Scientist: This site on OsmC, an osmotically inducible protein from the Bacteroidota/Chlorobiota group, poses a double chemical problem: satisfying the backbone hydrogen bonds of an exposed strand while covering a largely nonpolar helical surface beside it.

The target sequence is MGNGEAFSPTDLFATSLGICGITTIAIKMKDMDINFDNTAVRVEKHMTTDLPRKVAKVIVEYTFAQRINELYRDTIRKIAESCPVALSISPEVEKVYIYNFPDQLPLRFDFEIISPLSASTFI

The starting 68-residue minibinder is DDENTEYILIIFRPGGRIDVYLSSDPDDIDPDDLDGPTFVASFDIDDDDPDRVMINFLLALLSSSAFS

Colleague: The binder's first strand pairs with the target's from Asn38 to Met47, while its sheet and helix cover the neighbouring surface. Every structure and binding effect here is computed, not measured.

Scientist: What does F12L do, in that first strand?

Colleague: It ranks about the same, so the starting design remains the current lead. Leucine keeps the backbone bonds to target Asn38 and Thr39 and the packing against target Ile22 and Phe36, losing Ala26. An aromatic ring seems optional.

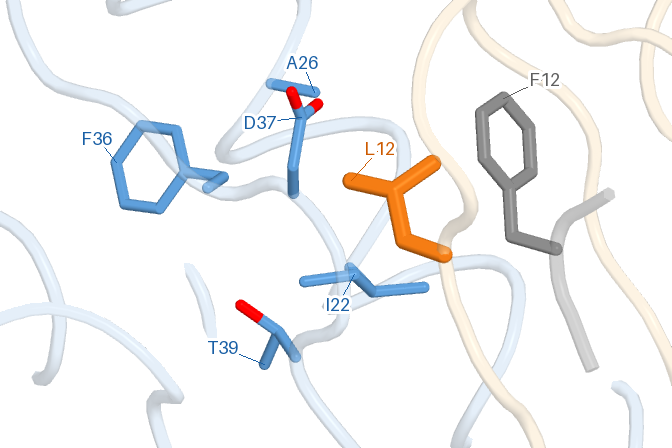
F12L near target Ile22, Ala26 and Phe36, with the old side chain gray, the new one orange and target residues blue. The close-ups each come from a single predicted structure, whose polar contacts are dashed; a bond that most other predictions lack is treated as absent in the text.

Scientist: And T38V, in the third strand?

Colleague: The modelled interface is no better or worse, and threonine stays. It only grazes target Gly4 and Glu5, and valine makes no lasting contact.

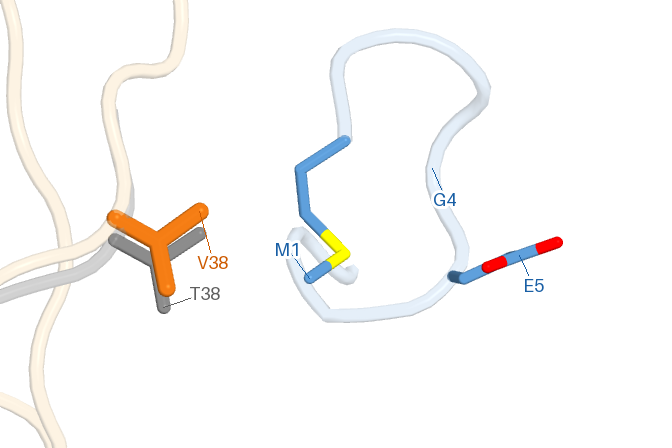
T38V with target Met1, Gly4 and Glu5.

Scientist: What about L22I+F57S, in the second strand and the helix?

Colleague: This is a better predicted binder and becomes the current lead. Binder Ile22 keeps leucine's contacts with target Glu5 and Phe7 and adds Asp11. Ser57 retains target Ile19 but gives up Phe7, Leu12 and Thr15, while binder Leu61 now reaches that leucine. Removing the ring may let the helix settle, but this round cannot separate the substitutions.

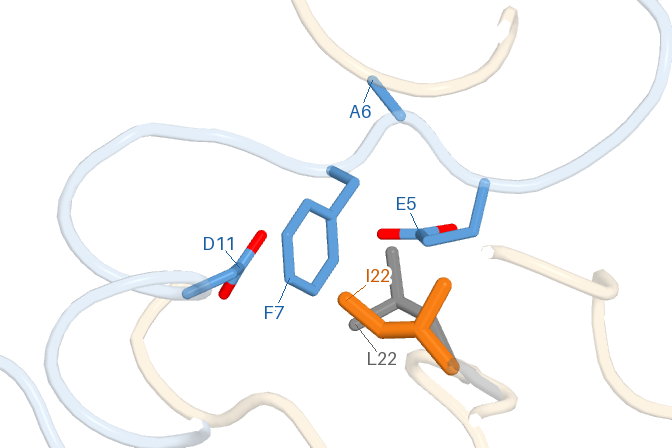
L22I with target Glu5, Ala6, Phe7 and Asp11.

Scientist: Next door, S23K?

Colleague: It ranks worse and is dropped. Serine just brushes target Glu5, and lysine forms no steady contact despite its complementary charge. Binder Thr38 also loses its hydrogen bond to that glutamate's backbone, suggesting a disturbed loop.

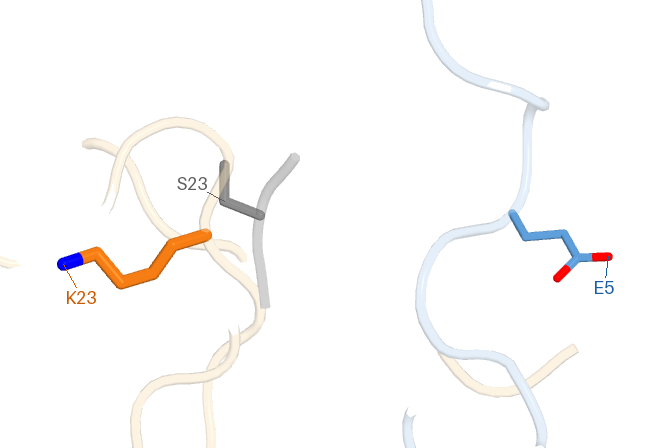
S23K beside target Glu5.

Scientist: How does F12L fare in the current lead?

Colleague: Again the ranking hardly moves, and phenylalanine stays. Leucine misses target Ala26 but preserves the other contacts.

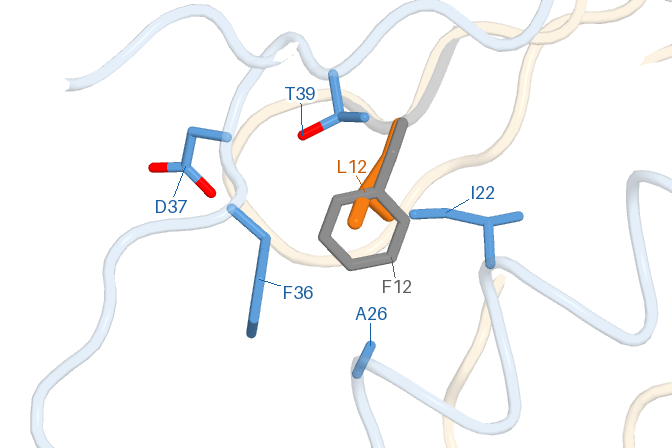
F12L with target Ile22, Ala26 and Phe36.

Scientist: What happens with I8W, in the first strand?

Colleague: The modelled interface deteriorates sharply, so it is discarded. Isoleucine packs against target Thr15 and Val43; tryptophan leaves the Val43 side chain and reaches Phe7 and Asp11. Backbone bonds to target Lys45 and Met47 disappear, so the bulky ring probably pries that end of the strand pair apart.

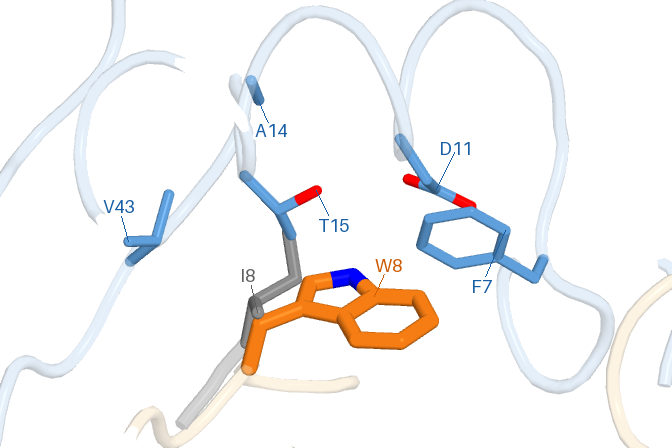
I8W among target Phe7, Asp11, Thr15 and Val43.

Scientist: And I11V, further along?

Colleague: It ranks level with the current lead and is not kept. Isoleucine skims target Asn38 and Thr39, while valine rests against Asn38. Both are beta-branched and suit a strand.

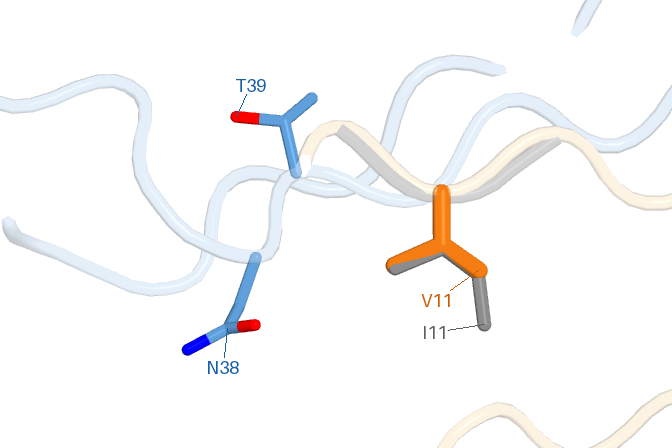
I11V with target Asn38 and Thr39.

Scientist: What about R13H, at that strand's end?

Colleague: The modelled interface improves, making this the current lead. Arginine hydrogen-bonds to target Asn38, whereas histidine only lightly touches it and Asp37. Elsewhere, binder Ile10 trades target Thr15 for Val41, binder Phe12 gains Asp37, and binder Val53 gains Ile27. The benefit may be indirect, since histidine's own contacts do not explain it.

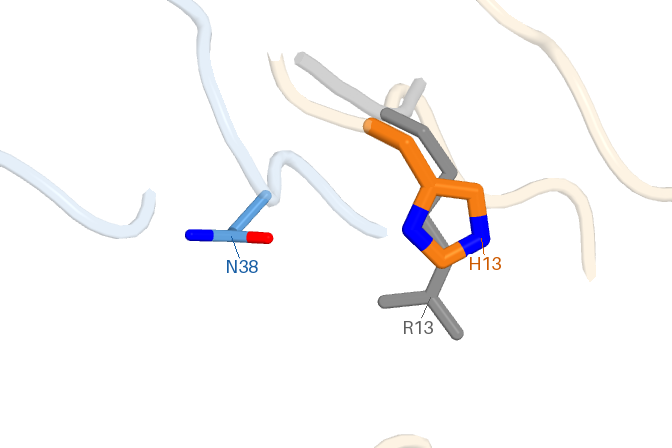
R13H beside target Asn38.

Scientist: What do the loop substitutions N4L+I45E do?

Colleague: They give a much poorer predicted binder and are dropped. Leu4 packs against target Met47 and Thr49 but cannot make asparagine's hydrogen bond to Arg53. Binder Glu45 keeps target Thr23 but loses Ile27, bringing charge to a largely nonpolar patch. Either could be responsible.

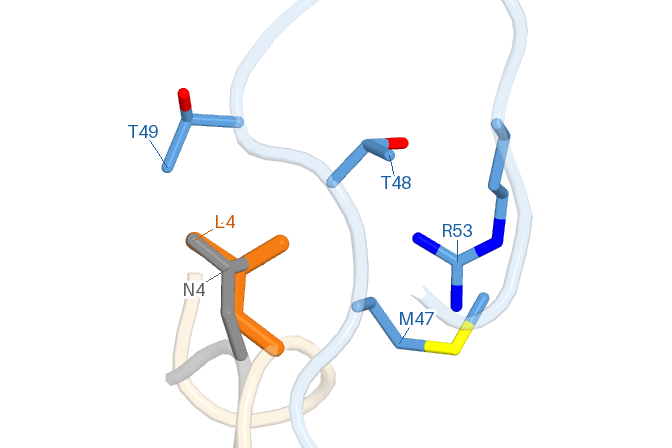
N4L with target Met47, Thr49 and Arg53.

Scientist: And S57F, restoring the original helix residue?

Colleague: It ranks worse, so serine stays. Phenylalanine adds target Leu12 and Thr15 to serine's Ile19 contact, but binder Val53 loses target Ile27 and binder Met54 loses Cys20. The ring may hold the helix away. This supports a role for serine in the earlier pair, though L22I remains untested alone.

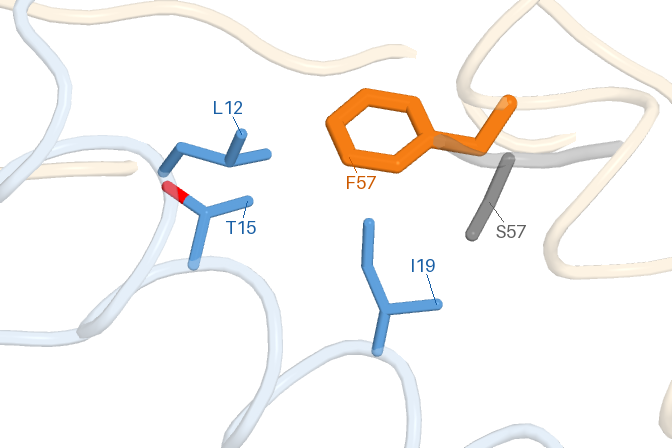
S57F with target Leu12, Thr15 and Ile19.

Scientist: What about I10Y, in the first strand?

Colleague: It ranks far worse and is set aside. Tyrosine keeps isoleucine's packing with target Gly18, Ile19 and Val41, adds Val43 and hydrogen-bonds to Thr15. Yet binder Phe12 loses target Asp37 and binder Met54 loses Ser16. Crowding between the target's helix and strand may outweigh the new contacts.

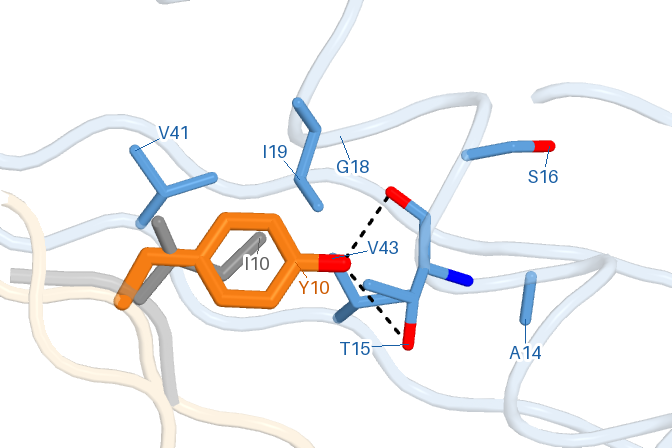
I10Y among target Thr15, Gly18, Ile19, Val41 and Val43.

Scientist: And I29M, in a loop?

Colleague: Predicted binding is essentially unchanged, and isoleucine stays. Both side chains lie against target Arg42, where exact shape appears unimportant.

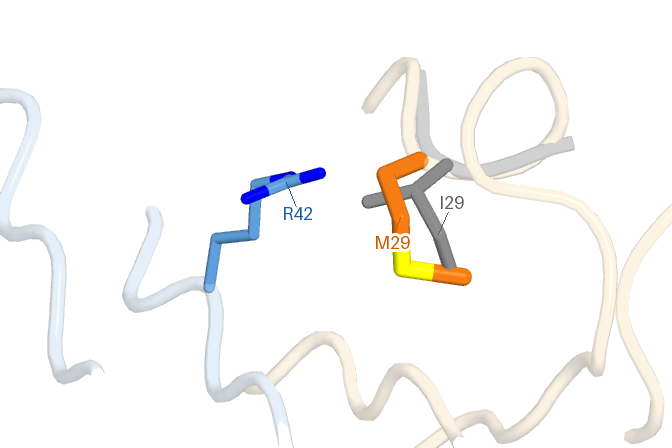
I29M beside target Arg42.

Scientist: What does L61W do in the helix?

Colleague: It yields a far poorer predicted binder and is not carried forward. Leucine packs against target Phe7 and Leu12, whereas tryptophan finds no stable contact. Binder Val53 also loses target Thr23, suggesting that the larger ring displaces the helix.

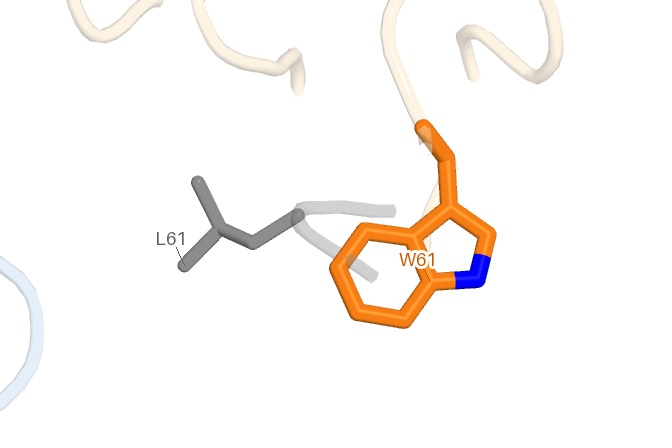
L61W, with the old binder laid onto the new pose and no target residue near enough to draw.

Scientist: And its neighbour, L62Y?

Colleague: The modelled interface deteriorates greatly, so leucine stays. Its contact with target Leu12 vanishes, tyrosine offers no replacement, and binder Met54 loses target Ser16 and Ile19. A large ring with a polar tip seems ill suited here.

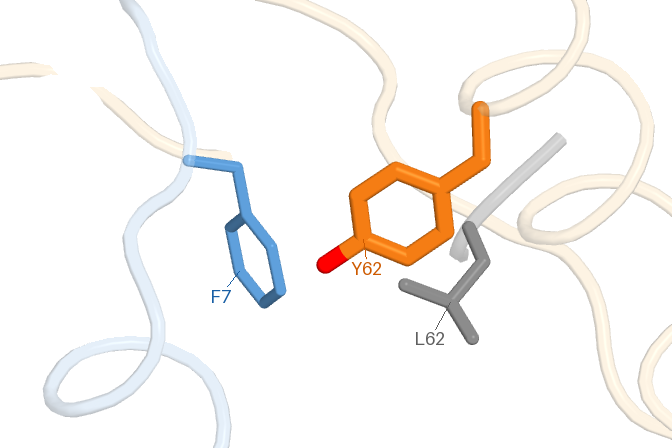
L62Y near target Phe7, with the old binder laid onto the new pose.

Scientist: What about V20I+F39I, in the second and third strands?

Colleague: The pair ranks much worse and is discarded. Binder Ile20 presses on target Thr15 and Ile19, which valine only grazes, while neither residue at binder position 39 steadily touches the target. Binder Val40 loses target Phe7, and binder Thr38 its bond to Glu5. Crowding or altered packing within the binder could explain this; neither substitution is isolated.

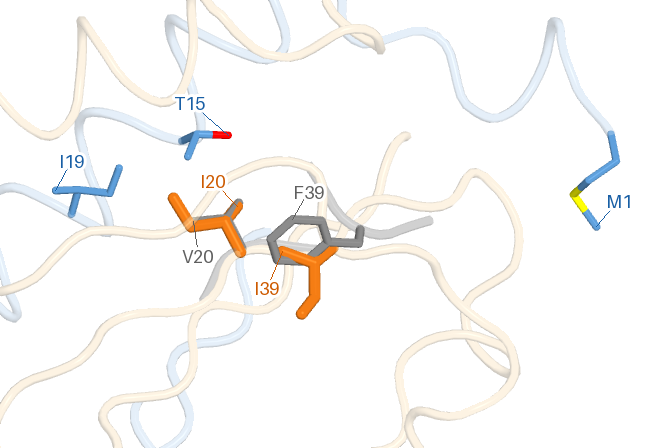
V20I+F39I with target Met1, Thr15 and Ile19.

Scientist: And E6A, in the first strand?

Colleague: It ranks about the same, so glutamate stays. Alanine removes a negative charge near target Glu5 and Asp11 while preserving the backbone bond and packing with Lys45. Packing against Glu5 is lost, perhaps offsetting any relief from repulsion.

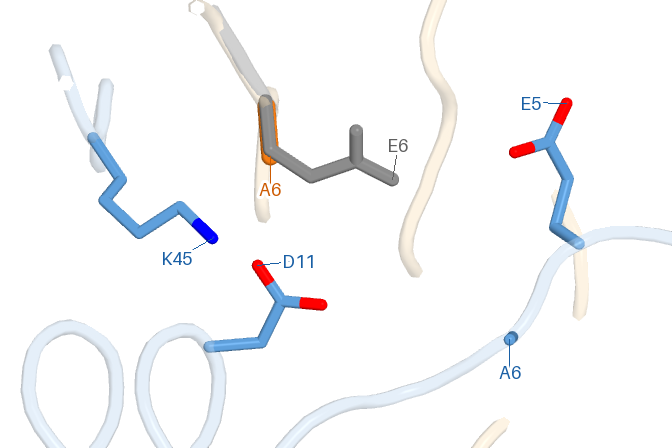
E6A with target Glu5, Asp11 and Lys45.

Scientist: What about D47F, in the loop before the helix?

Colleague: It is a poorer predicted binder and is dropped. Aspartate just reaches target Ile27; phenylalanine packs against Ala26, Ile27 and Lys30, with a backbone hydrogen bond to the lysine. However, binder Val53 loses target Ile27 and binder Met54 loses Ser16 and Cys20. The loop apparently gains at the helix's expense.

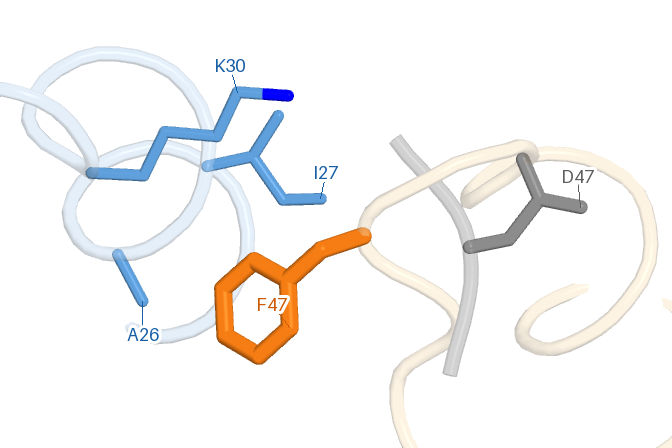
D47F with target Ala26, Ile27 and Lys30.

Scientist: Which design comes out best overall?

Colleague: The one carrying R13H+L22I+F57S, which ranks far better than the start and has a confidently predicted interface.

Its sequence is DDENTEYILIIFHPGGRIDVYISSDPDDIDPDDLDGPTFVASFDIDDDDPDRVMINSLLALLSSSAFS

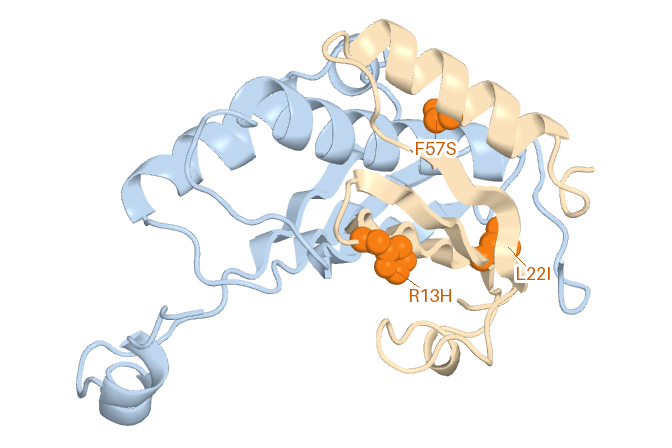
The final complex, with the target pale blue, the binder pale orange and side chains that differ from the start as orange spheres.

Scientist: So what does this target want from a binder?

Colleague: The predictions favor intact backbone pairing along the target's edge strand, with compact, nonpolar Ile8 and Ile10 on the binder and phenylalanine or leucine at position 12. Histidine is preferred to arginine at binder position 13. On the binder's helix, they favor a small Ser57, with Leu61 and Leu62 covering target Leu12, and Val53 and Met54 seated against the target's helix. Binder Asn4, Val20, Phe39 and Ile45 are worth retaining, though that evidence comes from paired substitutions.

Binder positions 6, 11, 29 and 38 tolerate the alternatives tried. Avoid lysine at 23 and aromatic bulk at 8, 10, 47, 57, 61 and 62: in these models, a larger ring repeatedly comes with lost contacts elsewhere, even when it makes new ones of its own.